# Side-chain chemistry at a minibinder interface with pyridoxamine 5-phosphate oxidase

The site studied on pyridoxamine 5-phosphate oxidase from Actinomycetes posed a problem of mixed chemistry. Nonpolar side chains lay among charged and polar groups, and a binder had to cover the former without leaving the latter stripped of water and unpaired. All structures and binding outcomes described here were computed, and none was measured.

The target sequence was: MPGPMSPAGRAAFLAASHVAILSVAGADGRPPLSSPVFYHYEPGGDLTFFTNTQGRKTRKAELIAAAGAVTVTVQTEDMPYKYVTIEGSVVSSGPATPDAMKKIAERYMPAEYADGFVQGEFAHPESAPVLYTVRPQRWFSSDLSEEPA

The starting 66-residue minibinder was: MIEINLEESYGFMRAMEEISELEIGEAVRIKANKETVFLIDIIKKLFSPLRRVVRKEGDFYIVERI

In silico complex, binder last:
Amino acid sequence: MPGPMSPAGRAAFLAASHVAILSVAGADGRPPLSSPVFYHYEPGGDLTFFTNTQGRKTRKAELIAAAGAVTVTVQTEDMPYKYVTIEGSVVSSGPATPDAMKKIAERYMPAEYADGFVQGEFAHPESAPVLYTVRPQRWFSSDLSEEPA
Amino acid sequence: MIEINLEESYGFMRAMEEISELEIGEAVRIKANKETVFLIDIIKKLFSPLRRVVRKEGDFYIVERI
Repeated sequence: MPGPMSPAGRAAFLAASHVAILSVAGADGRPPLSSPVFYHYEPGGDLTFFTNTQGRKTRKAELIAAAGAVTVTVQTEDMPYKYVTIEGSVVSSGPATPDAMKKIAERYMPAEYADGFVQGEFAHPESAPVLYTVRPQRWFSSDLSEEPA
Repeated sequence: MIEINLEESYGFMRAMEEISELEIGEAVRIKANKETVFLIDIIKKLFSPLRRVVRKEGDFYIVERI
């Protein structure tokens, strides 16, 4: 029978490398905006992700600033199906550092490419990487596995 | 249609942000080569749940929000 994960289990699941969907409250009658993000998380800590608007205003950045809160969902794509969702407040946002960006990027791309990627983002004059820190406040999870071990 | 070249040093983040901002029916066109095509696979993984469908057209990849 499906059920919520243990606190340790859901934290470990969120700490593993998954495709994450960030959702933020919409404005002007539109539904929530959803966007994939690269993120980093360690159990007991906060979740971080970055964006790079390259000097442009984006709807995503504006909505995050207005709401001050987001949800982040990760899940498996194949059986056994599992998910973890956090609702969290954006406790900080500001210029990303190369080290913070690399810590995130290397979870999703080859290490050699991640180094060049980070260097390129910080060398480009129009680049404006922003690091967001999200403090988890509420957790939702389910393990829909049908079979015990 | 915006064209993005993944060989440029900031091309991947530009692609991520543009695809994120697509409205229904809009698309971006992405150029990749053998060294950068793995980024297309990442884009597919990240955006398919959000109805951004990737298709190949010759030497380019089209990412459309449906």

Each variant was made from the running best and compared with it. Its swaps were carried forward only if predicted binding improved.

## The first helix and its neighbouring loops

The first variant swapped M to F at position 13 and E to D at position 18, both in the first helix. Of the two designs, the starting one was the better predicted binder. Binder F13 kept target F50 and F117 and reached target F38, but lost methionine's contacts with target T51 and E121. D18 preserved the salt bridge to target R56, while binder S20 lost its hydrogen bond to target S35. Neither swap could be blamed alone.

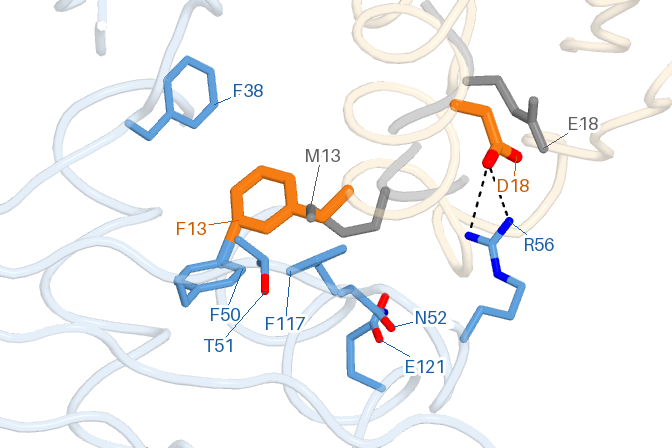
M to F at position 13 and E to D at position 18 near target F50, R56 and F117, with old side chains gray, new ones orange and target residues blue. Only one of the repeated predictions is pictured each time, with dashes for its possible hydrogen bonds; a bond that most other predictions lack is treated as absent in the text.

With M to V at position 13, E to R at position 21 and L to N at position 50, the binder's hold was predicted to loosen greatly. No reliable bound structure emerged. Plausible causes included shortening the methionine, placing a cation near target R59 and K60, and making polar the loop residue that had covered target I21 and P36.

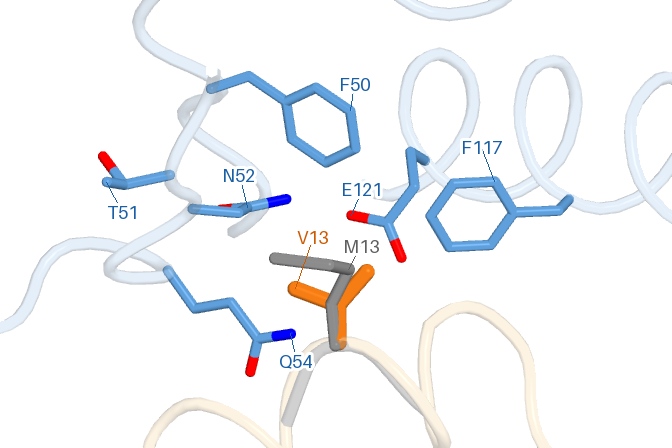
M to V at position 13, overlaid on the earlier pose, near target F50, F117 and E121.

The form with Y to G at position 10 was predicted to grip more tightly and became the running best. In the loop before the first helix, tyrosine had rested against target H124, whereas glycine made a backbone hydrogen bond to target Q54. Glycine's small size and flexibility probably allowed this approach.

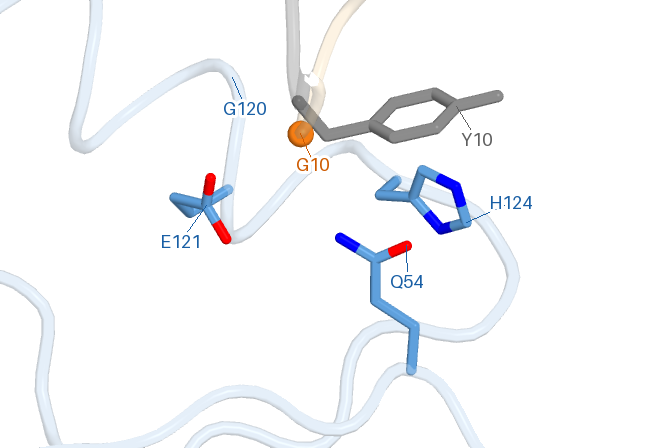
Y to G at position 10 near target Q54, G120 and H124.

In terms of predicted binding, G to R at position 10, E to N at position 23 and L to I at position 50 made the binder far inferior to the running best. This variant could not be placed with confidence. Its loop swaps may have disturbed the backbone bond to target Q54, the salt bridge to target R30 or the fit against target I21.

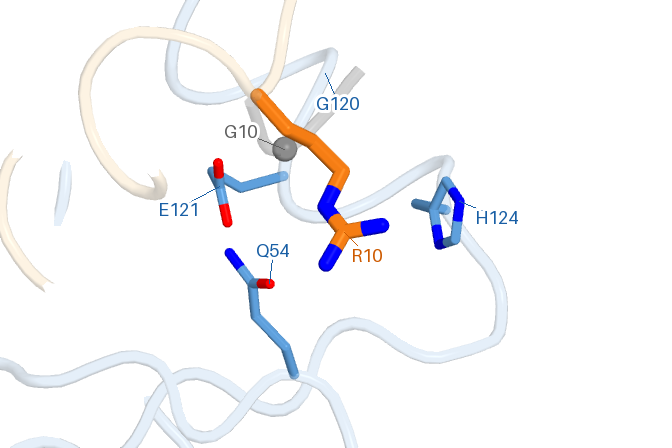
G to R at position 10 near target Q54, G120 and E121.

Between the running best and a variant with E to R at position 18 and S to T at position 20, the better predicted binder was the variant, which was carried forward. On the first helix, T20 kept the hydrogen bond to target S35. R18 gave up a salt bridge and lay against target R56 despite their like charges. Compensation may have come from binder E21, which now paired with that arginine, and binder R14, which gained hydrogen bonds to target Q54 and H124.

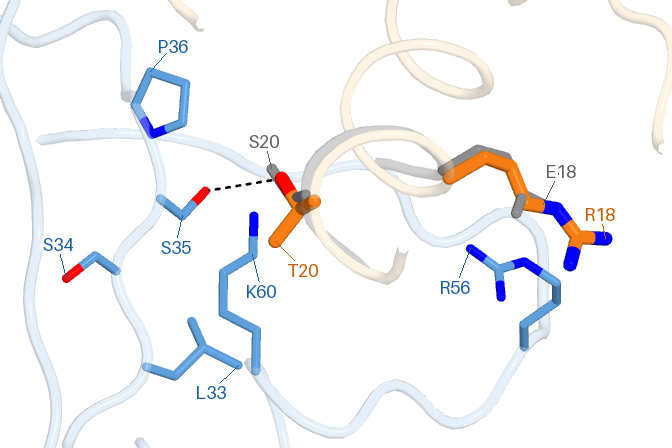
E to R at position 18 and S to T at position 20 near target S35 and R56.

Given R to Q at position 14 and E to L at position 21, the hold was expected to loosen sharply. No dependable complex was obtained. Both helix residues had just acquired polar partners, and leucine could not reproduce the salt bridge to target R56, which may explain part of the loss.

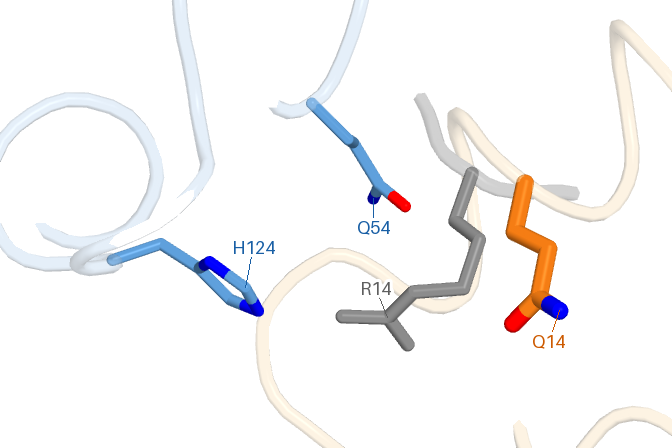
R to Q at position 14 near target Q54 and H124.

## The second helix and the adjoining contacts

The form with M to L at position 13, E to K at position 23 and K to H at position 45 gripped far less tightly in the prediction. Its placement was uncertain. Branched leucine may have fitted poorly beside target F50 and F117, and lysine may have repelled target R30. On the second helix, histidine replaced a lysine that had touched target V19.

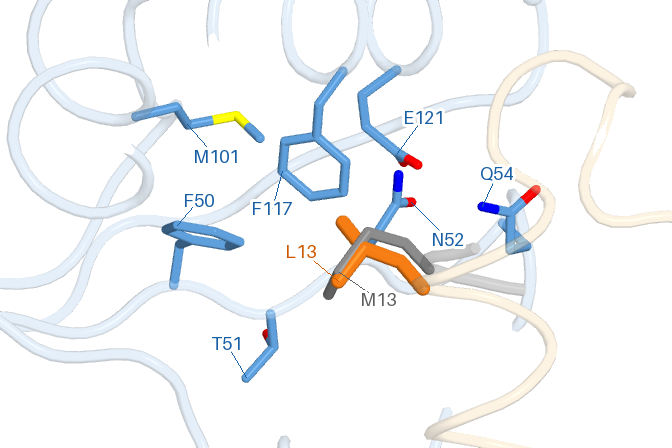
M to L at position 13 near target F50, F117 and E121.

For binding the target, R to L at position 18 and F to K at position 47 were predicted to leave the binder far inferior. No convincing arrangement was found. The old residues had lain against target R56 and P36, respectively, and burying a charged lysine against that proline would probably be costly.

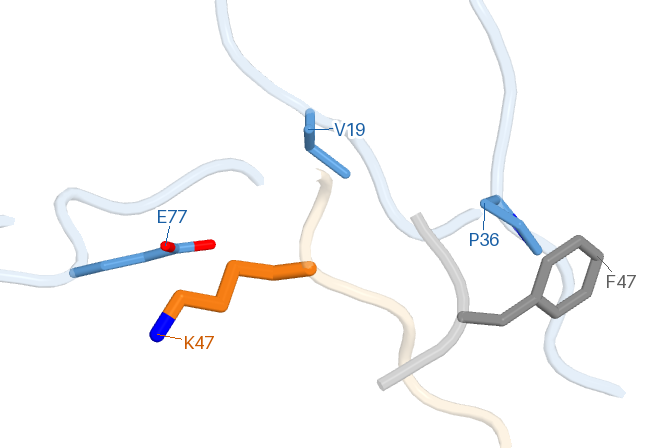
F to K at position 47, overlaid on the earlier pose, near target V19, P36 and E77.

Of the running best and a variant with L to M at position 46 and F to W at position 47, the variant was predicted to bind better and took its place. Both second-helix residues extended their reach. M46 added target V37 to leucine's contacts with target V19, P36 and F38, while W47 covered target S35 as well as P36. A flexible chain and a broader ring together seemed to suit this largely nonpolar strand.

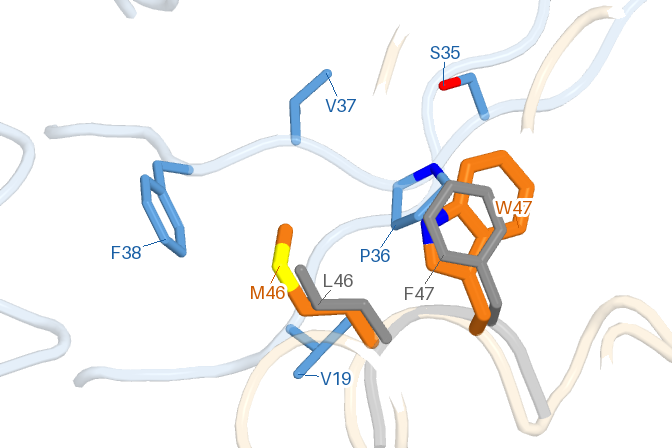
L to M at position 46 and F to W at position 47 near target S35, P36, V37 and F38.

Once G to P at position 10 and L to I at position 50 were present, the modelled hold loosened greatly. P10 touched target Q54 and H124 but lacked glycine's backbone hydrogen bonds to target Q54 and G120, consistent with proline's rigidity and missing amide hydrogen. Binder I50 only grazed target I21, S34 and S35, where leucine had been well seated.

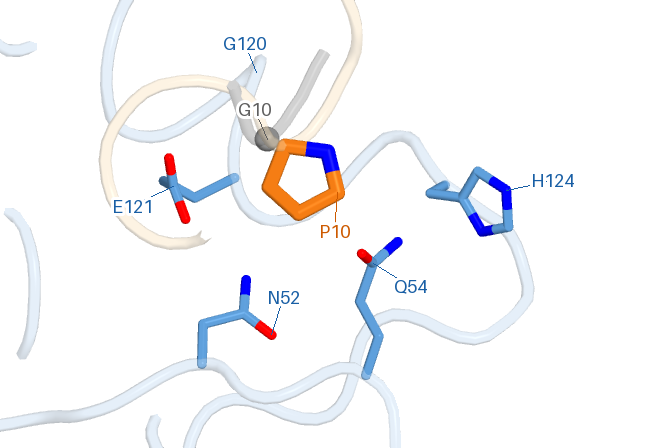
G to P at position 10 near target Q54, G120 and H124.

The form with M to N at position 13 and E to D at position 17 was predicted to grip much less tightly. N13 hydrogen-bonded to target E121 but lost the rings of target F50 and F117. The shorter D17 paired with target R56 instead of K60. The new polar contacts apparently did not repay these first-helix losses.

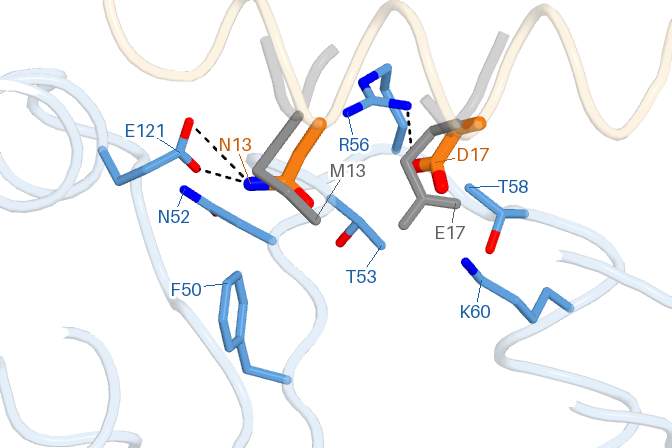
M to N at position 13 and E to D at position 17 near target F50, R56, K60 and E121.

In predicted binding, K to R at position 45 left the binder about on par with the running best, so lysine stayed. Arginine lost the contact with target V19 and found no lasting replacement, suggesting that this contact contributed little.

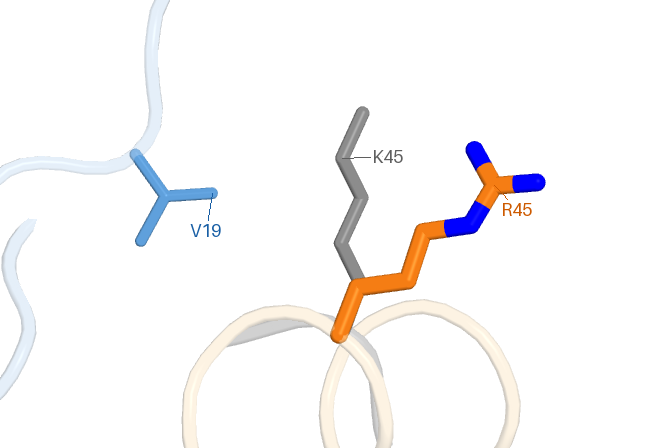
K to R at position 45 near target V19.

Against a variant with E to I at position 23 and F to T at position 38, the running best remained the better predicted binder. I23 forfeited the loop's salt bridge to target R30. On the second helix, the smaller T38 kept target Y113 but no longer reached target M109. Either loss could have mattered.

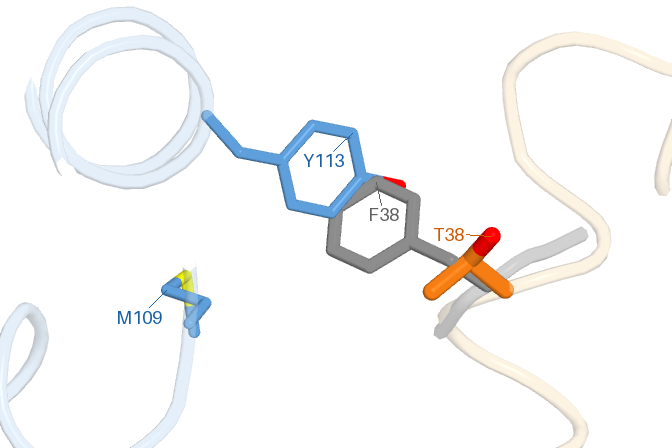
F to T at binder position 38 near target M109 and Y113.

With I to L at position 42, M to A at position 46 and E to D at position 57, the hold was expected to stay about level, and the swaps were not kept. L42 still met target F38, and strand position 57 had no stable target contact in either form. A46 retained only target P36, but binder M16 gained a contact with target F38, perhaps offsetting the loss.

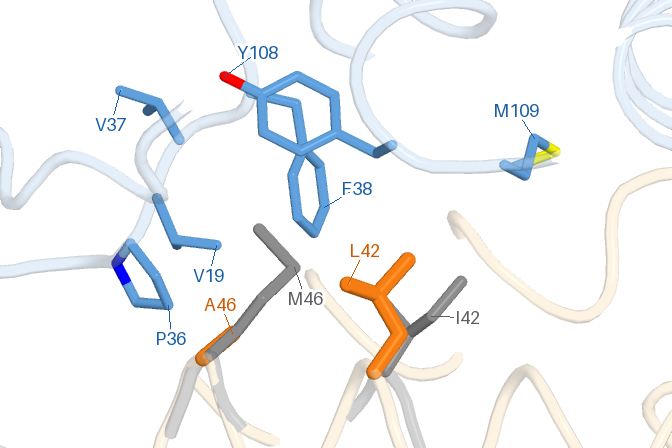
I to L at position 42 and M to A at position 46 near target V19, P36 and F38.

## The charged face and the rim

The form with S to A at position 9 and E to Q at position 17 had a far weaker predicted grip. In the loop, A9 kept target A123 and H124 but lost target G120. Neutral Q17 lay against target T58, without glutamate's salt bridge to target K60.

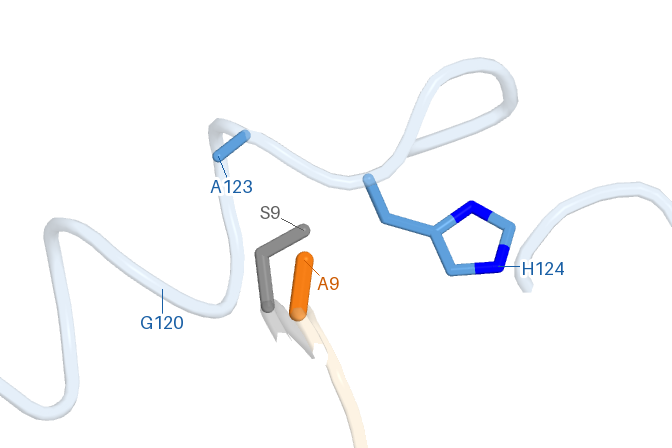
S to A at position 9 near target G120, A123 and H124.

As a binder, the variant with R to W at position 18 and E to R at position 21 was predicted to be far inferior. Both old helix residues had engaged target R56, and neither replacement made a persistent contact. Charge reversal beside this basic stretch was a likely contributor.

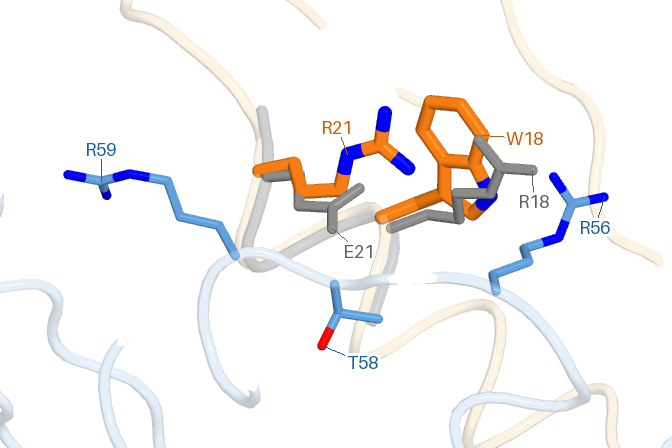
R to W at position 18 and E to R at position 21 near target R56, T58 and R59.

Of the running best and a variant with only E to Q at position 17, the running best was by far the better predicted binder. The salt bridge to target K60 again gave way to contact with target T58, and binder R18 left target R56. Because glutamine nearly matches glutamate in size, the result pointed to charge. This swap could also have accounted for the earlier loss alongside A9.

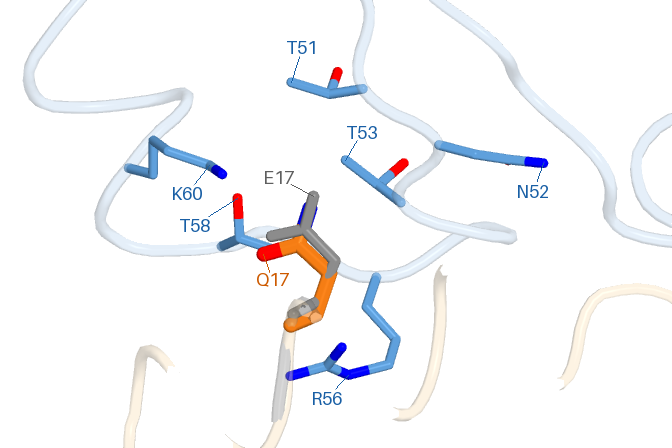
E to Q at position 17 near target R56, T58 and K60.

Provided R to N at position 14, R to Y at position 18 and L to F at position 50 were present, the predicted hold loosened greatly. Where R14 had only brushed target Q54, N14 lay against it and hydrogen-bonded to target R56. Y18 still met that arginine, and binder F50 added target P36 to leucine's contacts. Binder T20 lost its hydrogen bond to target S35, but the contacts otherwise did not explain so large a decline.

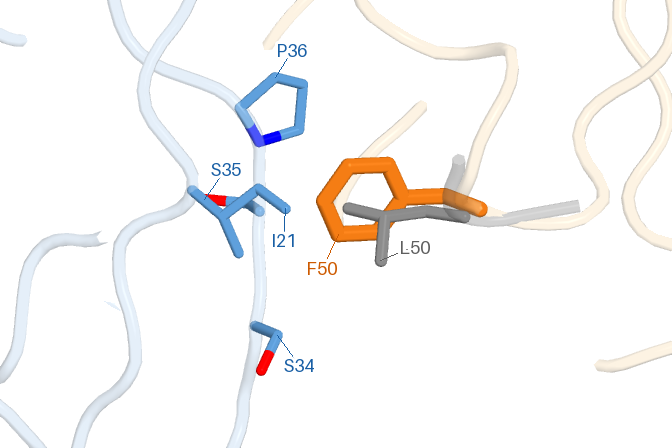
L to F at binder position 50 near target I21, S34, S35 and P36.

The form with S to N at position 9, F to W at position 38 and L to K at position 39 was predicted to grip more tightly and was retained. N9 kept target G120 and H124 but lost target A123. On the second helix, W38 met target M109 and Y113 as phenylalanine had, and position 39 still lacked a lasting contact. The larger ring may have covered more surface, but the contacts did not identify the source of the gain.

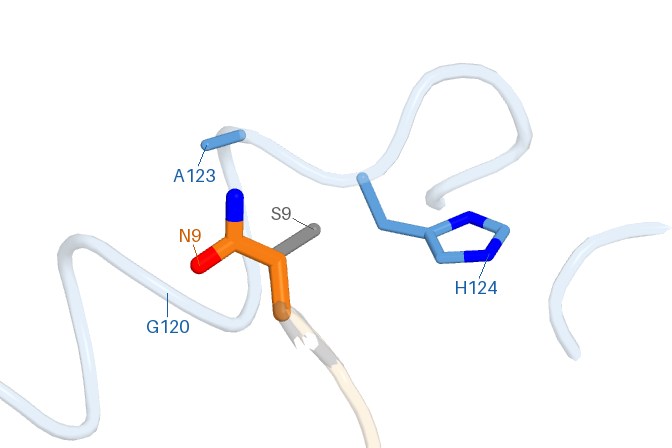
S to N at position 9 near target G120, A123 and H124.

## The interface as a whole

This last variant was the best overall, with a confidently modelled interface and far better predicted binding than the start. It carried N9, G10, R18, T20, W38, K39, M46 and W47.

Its sequence was: MIEINLEENGGFMRAMERITELEIGEAVRIKANKETVWKIDIIKKMWSPLRRVVRKEGDFYIVERI

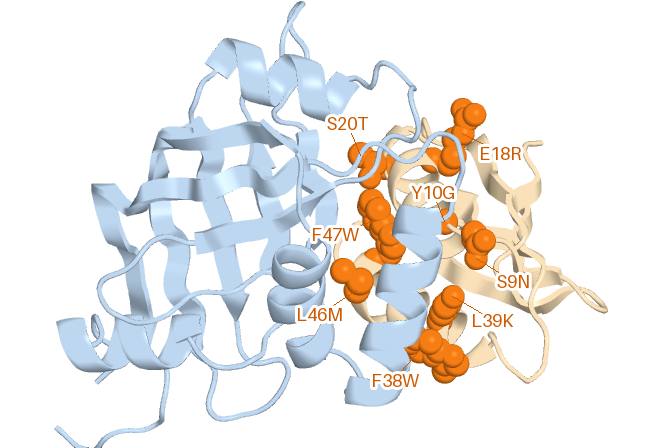
The whole final complex, with the target pale blue, the binder pale orange and side chains that differ from the start as orange spheres.

The predictions favored a first helix presenting acids to the target's basic residues, most clearly E17 to target K60 and, on evidence from combined swaps, E21 to target R56. They favored glycine at position 10, its backbone bonded to target Q54 and G120. The best designs also kept unbranched M13 against target F50 and F117, a hydroxyl at position 20 for target S35, E23 opposite target R30, and L50 over target I21. On the second helix, they placed large aromatics at position 38, against target M109 and Y113, and at position 47, against target P36. Position 45 tolerated arginine, and positions 42 and 46 together accepted other nonpolar residues.

The predictions argued most directly against neutralizing binder E17. They also disfavored arginine or proline at position 10, lysine at position 47, removing the acids at positions 21 and 23, and the tested replacements of binder M13, R14 and L50, although each of these was seen only alongside other swaps.